Designing a Small Helical Binder for an Acidithiobacillus Integrase

The target is an integrase from Acidithiobacillus, possibly a single domain of it. Integrases are enzymes that cut and rejoin DNA.

Target sequence: MEALTNPVELVRKPRLPQGRDRRLVGDEETRLLDTCQAMNPELASIVVVATETAMRQGEIMGMTWDKVDLKRQTVTLEDTKNGEKRIVPLTTKATQILRDLPRNLDGKVWTYTQEGLRASYIKAVKKAGIEGLTFHDLRHEGTSRFFEKGLGLMQVSAITGHKDMQMLKRYTHLKPEDLVKLLG

The binder is a three-helix miniprotein of 67 residues.

Starting sequence: DEKIKKIIRKIIIKLQKILKSISSDSDADDLYDMVLDNPDLTVDELKAYLKEFSKMVIKNIKKKLNQ

Here is the predicted structure of the unmutated complex.
């Protein structure tokens, strides 16, 4: 019976780079925000909201004012297909950015399309002299910041909407020996 | 390489549309954003993403069929 696998195929199938650990370093955040502000103030606001909330790009672009509660400092995200809700808490910084935005007549928070946002963001990163920082890395940055602030796995999952806890495991530094001590 | 990358990206886009039509698997949205946000992915990286999307589609179709 022949082997179940082709050795050439195994060598040619590298692991998915799912554990991308690109964080904003040095003065990159300042350079990015200054560049975004100079290009389009809306782009700078989107970048701040992305890092402060860790929301997915499509969730940010889908924000409408009827789902933003500036007094409670929350954004409600609904999946209309199945009625699932997630309430994203806003930092004071993100709340102030939203408060200062003009109100569009169509009720949408942003004027960018998602495709336009991607194109503008790529240009901004290049113009700021930043290498290899994707928009999705901002969600990674925000998620990392939540753990650094001391939030637990379930709290972060509730904010970020990650359903597969394996996606969040890389942010925790749980050691079995520490867990043994806790269990007694 | 560029022709293969383009083809794989088109397939991933179609798989994401299928996933959105049959489920609200929000973790797939993260993988989708990783692909669309990164124009510099290699062929091997794109193949790895394609494999993951295919698994998600199959998983969600099986879930629907077992309801």
């Amino acid at each position: 019976m022949e082997a179940l696998t082709n050795p050439v195929e195994l060598v040619r199938k590298p692991r998915l780079p799912q554990g991308r650990d690109r964080r904003l370093v040095g003065d990159e955040e300042t350079r990015l925000l200054d560049t975004c502000q100079a290009m389009n103030p809306e782009l700078a606001s989107i970048v701040v909201v992305a890092t402060e909330t860790a929301m997915r790009q499509g969730e940010i672009m889908g924000m409408t004012w009827d789902k933003v509660d500036l007094k409670r400092q929350t954004v409600t995200l609904e999946d209309t297909k199945n009625g699932e809700k997630r309430i994203v808490p806003l930092t004071t910084k993100a709340t102030q950015i939203l408060r200062d935005l003009p109100r569009n007549l169509d009720g949408k928070v942003w004027t960018y399309t998602q495709e336009g946002l991607r194109a503008s963001y790529i240009k901004a990163v290049k113009k700021a002299g930043i290498e290899g920082l994707t928009f999705h890395d901002l969600r990674h940055e925000g998620t990392s910041r939540f753990f650094e602030k001391g939030l637990g796995l379930m709290q972060v999952s509730a904010i970020t909407g990650h359903k597969d806890m394996q996606m969040l495991k890389r942010y925790t530094h749980l050691k079995p020996e520490d867990l043994v001590k806790l269990l007694g | 390489d560029e022709k293969i990358k383009k083809i794989i990206r088109k397939i991933i886009i179609k798989l994401q549309k299928i996933l959105k039509s049959i489920s609200s698997d929000s973790d797939a949205d993260d993988l989708y954003d990783m692909v669309l946000d990164n124009p510099d992915l290699t062929v091997d990286e794109l193949k790895a993403y394609l494999k993951e999307f295919s698994k998600m589609v199959i998983k969600n179709i099986k879930k629907k069929l077992n309801q």

The site on the target includes the helix residues Q57, R118, H136 and R139, along with loops bearing L16, P17, R56, K81, T134, K163 and D164. It is rich in positive charge, and the binder meets it mainly with its second helix.

Every structure and outcome here is computed, not measured. Each round changes the parent sequence, meaning the best design so far, and is compared with it. Changed residues always belong to the binder.

Round 1. The changes are S26T/E45P. S26, in helix 2, hydrogen bonds to the target's R56, while E45, in helix 3, rests against the target's P17. The takeaway is that predicted binding deteriorates sharply. The variant has no reliable bound structure, and both changes are dropped. Proline may disturb helix 3, and branched threonine may suit helix 2 poorly, but their effects cannot be separated.

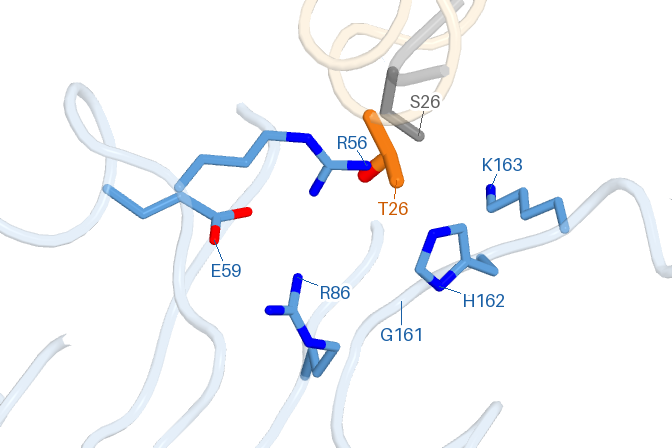
S26T near the target's R56 and K163, with the old side chain gray, the new one orange and target residues blue. In every panel, a dashed line is a polar contact in that particular model; some don't hold up in repeat predictions, and the text doesn't count them.

Round 2. Next comes K20R/D27H. K20, in helix 1, makes a backbone hydrogen bond with the target's K81. D27, in helix 2, forms a salt bridge with the target's R56 and hydrogen bonds to the backbone of its K163 and D164. With these changes, engagement will likely be severely impaired. No dependable placement emerges, and the parent stays. Losing the negative charge at 27 is a plausible cause, though K20R may contribute.

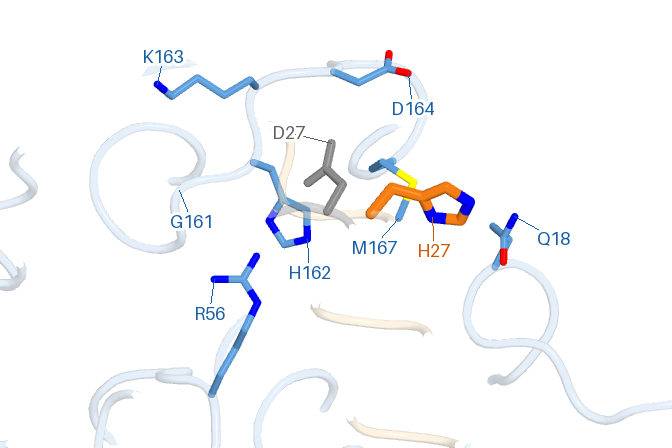
D27H with the target's R56, K163, D164 and M167.

Round 3. This round tries D33L/D44W. D33, in helix 2, lies against the target's H136, and D44, in helix 3, grazes the target's P14. The prediction places the pair far below the parent sequence. Its binding position is uncertain, and it is set aside. Trading two acids for greasy side chains may weaken attraction to this positive site.

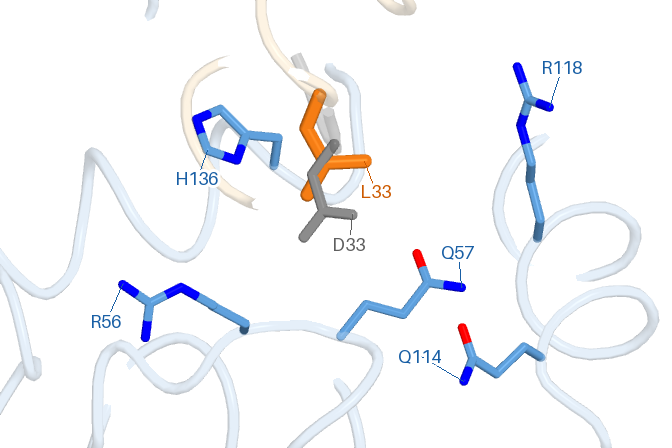
D33L among the target's R56, Q57, R118 and H136.

Round 4. Y49V/E52P alters two residues of helix 3. Y49 leans on the target's L16 and P17, and E52 also touches L16. The variant's predicted grip is looser than before. With no trustworthy complex to inspect, we can only suspect that valine covers less of the nonpolar patch or that proline distorts the helix. Neither change is kept.

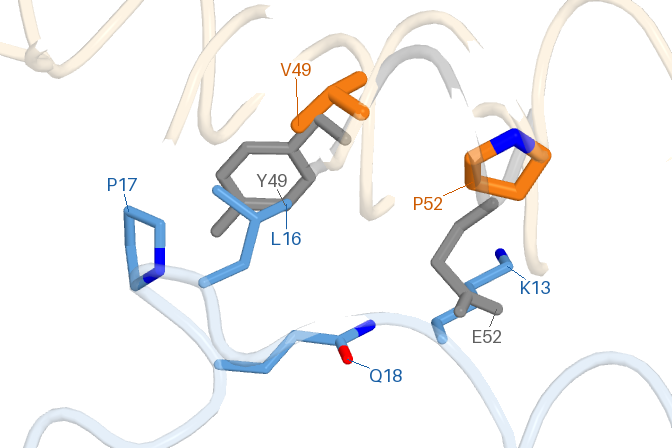
Y49V/E52P beside the target's L16 and P17.

Round 5. The pair here is I22E/A48G. I22, in helix 1, has no consistent contact with the target, and A48, in helix 3, only brushes the target's P14 and L16. Predicted binding holds about steady. Neither new residue makes lasting contact, which suggests that these positions contribute little directly. The parent is unchanged.

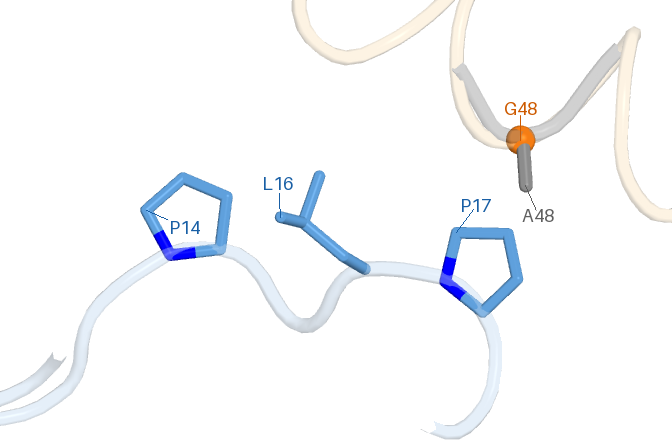
A48G near the target's P14, L16 and P17.

Round 6. S26K/N38D replaces the serine that hydrogen bonds to the target's R56 and a loop asparagine that sits against the target's T134. If the binder takes on both, its engagement will likely be enhanced. K26 keeps the backbone hydrogen bond and lies along R56, while D38 still touches T134. In helix 3, E45 loses its contact with the target's P17, and E52 with L16. Lysine's long side chain may supply useful packing, or the new acid may suit the positive surface, so the credit is shared. This becomes the parent sequence.

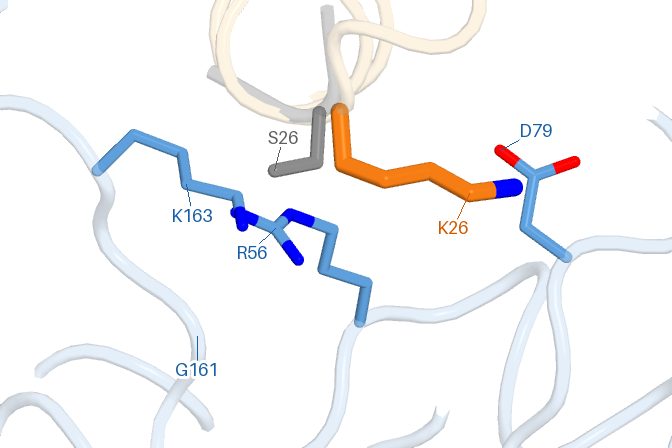
S26K with the target's R56, D79 and K163.

Round 7. In L36A/D38V, the outgoing helix 2 leucine touches the target's R118, and the outgoing loop aspartate touches the target's T134. The calculation puts this variant above the parent. A36 still reaches R118, whereas V38 only skims T134. The binder's D25 now meets the target's K163, and its D37 settles against T134. The loop may have shifted favorably, but this round alone cannot say which change helps. Both are carried forward.

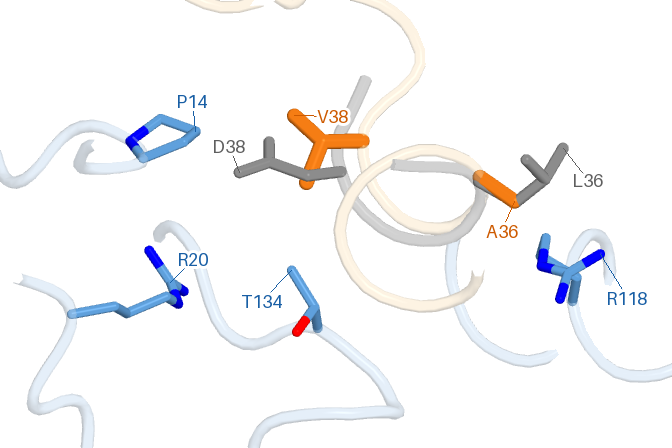
L36A/D38V with the target's R118 and T134.

Round 8. D37E lengthens a helix 2 side chain by one carbon. D37 forms a salt bridge with the target's R118, hydrogen bonds to its Q57 and the backbone of H136, and touches T134. The modelled grip is much looser than before. E37 lies against T134, F135 and H136 and bonds to the backbone of the latter two, but the links to Q57 and R118 are gone. Since the charge is the same, aspartate's shorter reach seems to be what fits. D37 stays.

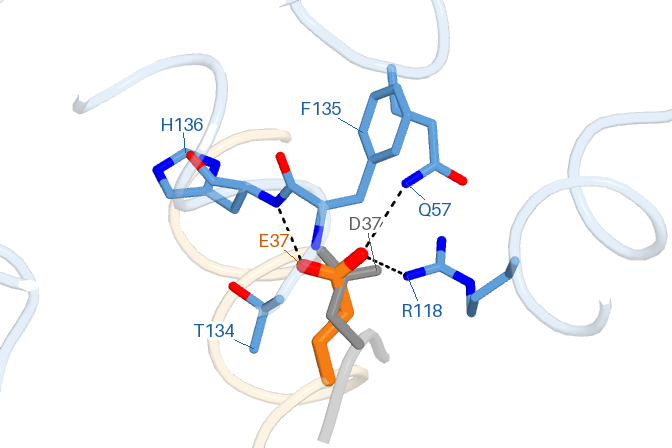
D37E among the target's Q57, R118, T134, F135 and H136.

Round 9. L41V shortens a residue in the loop between helices 2 and 3 that has no regular contact with the target. Predicted binding deteriorates badly. The variant finds no convincing position and is discarded. Interface contacts do not explain this, although L41 may support the binder's own fold.

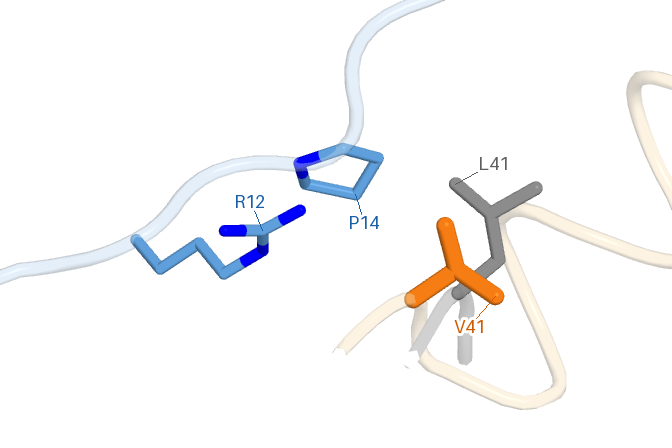
L41V near the target's R12 and P14.

Round 10. E2K/A48K introduces two lysines. E2, in helix 1, makes no persistent target contact, and A48 just grazes the target's L16. Engagement is expected to be heavily impaired. No reliable complex is obtained, so the parent stands. Added positive charge may be repelled by the site, or K48 may crowd the nearby target loop.

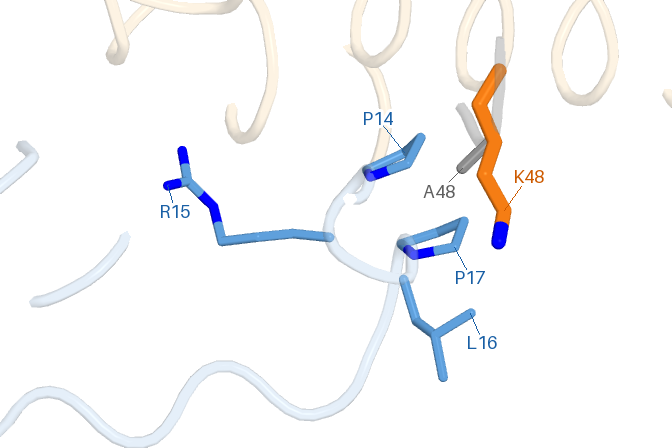
A48K alongside the target's P14, R15, L16 and P17.

Round 11. A36Y puts an aromatic ring in place of the alanine that touches the target's R118. The prediction ranks it far below the parent sequence. Its placement is unresolved, and it is not kept. Tyrosine can stack on arginine, but here the ring may be too bulky or rigid for the space.

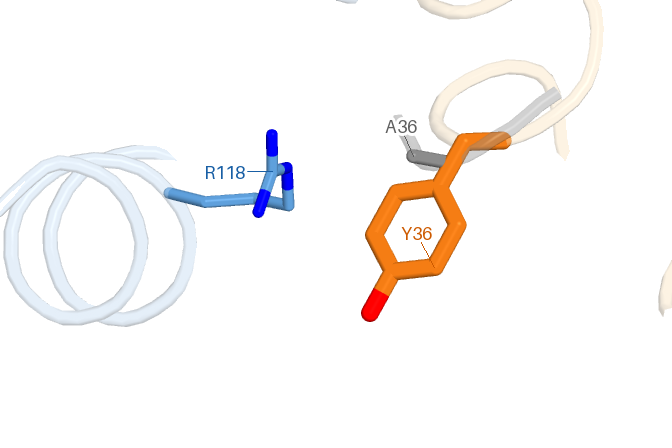
A36Y next to the target's R118.

Round 12. D27S changes the aspartate that pairs with the target's R56, bonds to the backbone of its K163 and D164, and now also touches M167. The computed grip is looser than before. S27 retains only a faint contact with R56. A short, neutral hydroxyl apparently cannot replace a carboxylate that ties two parts of the target together, so D27 remains.

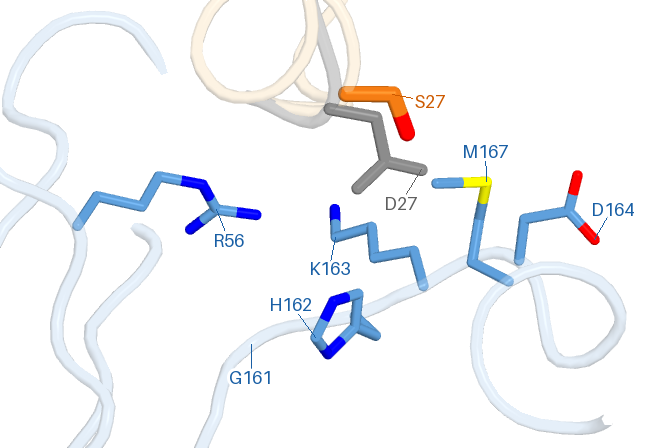
D27S with the target's R56, K163, D164 and M167.

Round 13. D27V/D30S changes that same aspartate and its neighbor one turn along the helix. D30 forms salt bridges with the target's R56 and R139 and rests on its H136. Predicted binding falls steeply. No credible bound arrangement remains, and the pair is rejected. Removing both acidic partners of R56 is the likely reason, though D30's own share is not isolated.

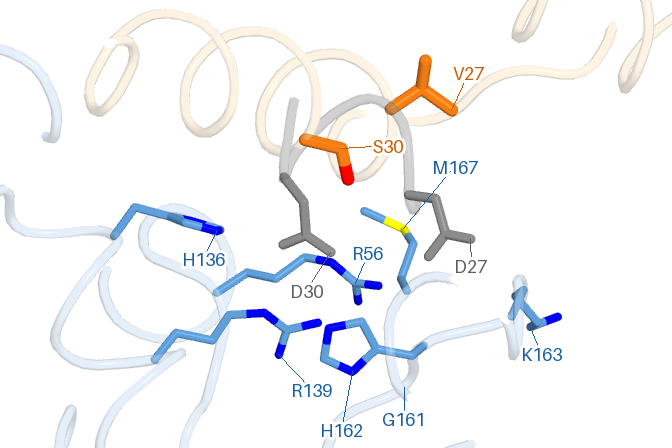
D27V/D30S laid onto the earlier design's pose, with the target's R56, H136, R139 and K163.

Round 14. A36E places an acid where alanine meets the target's R118. With this change, engagement will likely be greatly impaired. E36 lies against R118 without forming a salt bridge. The contacts give no clear explanation, but another negative charge beside the binder's D33 and D37 may cost more than it returns. The parent is retained.

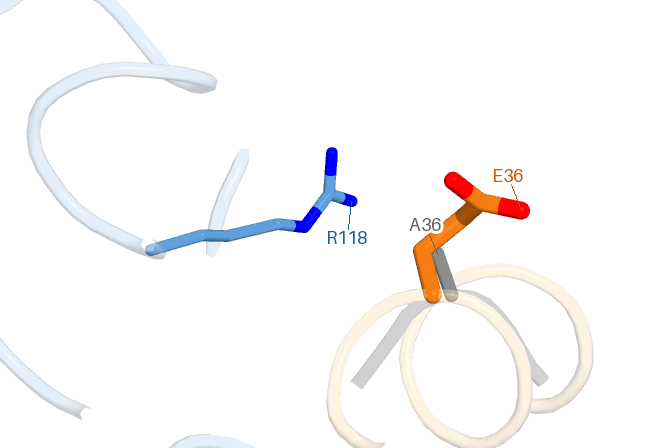
A36E next to the target's R118.

Round 15. A36L returns leucine to the spot where alanine touches the target's R118. The prediction places it far above the parent sequence. L36 packs against R118, and contacts appear elsewhere: the binder's I13 meets the target's E115, S23 makes a backbone hydrogen bond with K81, and S24 bonds to D79. The contact between D25 and K163 is lost. Leucine probably covers the nonpolar stem of R118 better than alanine, without tyrosine's ring or glutamate's charge. The change is kept, and it implies that the gain in round 7 came from D38V.

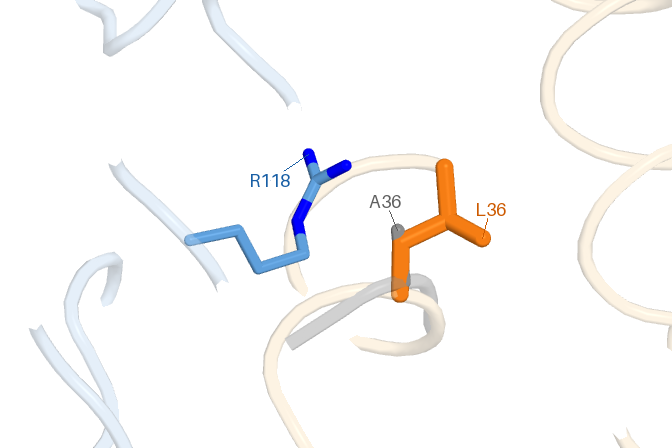
A36L next to the target's R118.

The round 15 design is the best overall. It differs from the start only by S26K/N38V, yet it is predicted to bind far better, with a confidently modelled interface.

Final sequence: DEKIKKIIRKIIIKLQKILKSISSDKDADDLYDMVLDVPDLTVDELKAYLKEFSKMVIKNIKKKLNQ

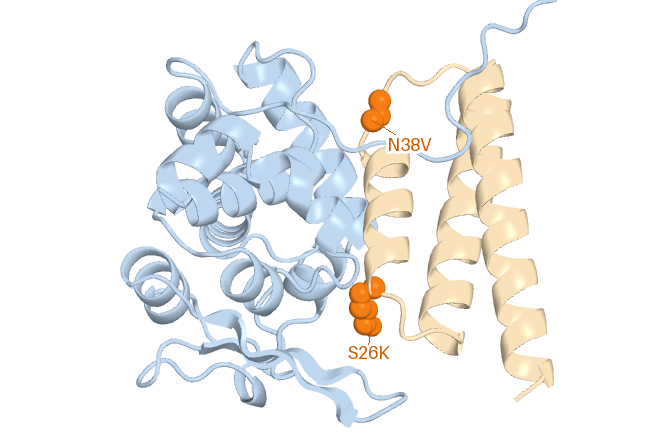
The final complex, with the target pale blue, the binder pale orange and the side chains that differ from the start as orange spheres.

For this target, the predictions favor a helix that presents acids to its arginines. Binder position 27 prefers aspartate, to reach the target's R56 and the backbone of K163 and D164. Position 37 prefers aspartate over glutamate, to link Q57, R118 and H136. D30, which pairs with R56 and R139, and D33, which pairs with R118 in the final model, look worth keeping, though neither was changed alone.

Around these acids, the models favor leucine at 36, valine over aspartate at 38, and leucine over valine at 41. Lysine at 26 fits along R56, although its benefit was never isolated. The binder's L31, M34, V35 and Y49 supply nonpolar cover for the target's P17, and S24 offers a hydroxyl to its D79 and N82. The predictions argue against stripping acids from helix 2 or putting tyrosine or glutamate at 36. More tentatively, they warn against prolines in helix 3 and the added pair of lysines at 2 and 48.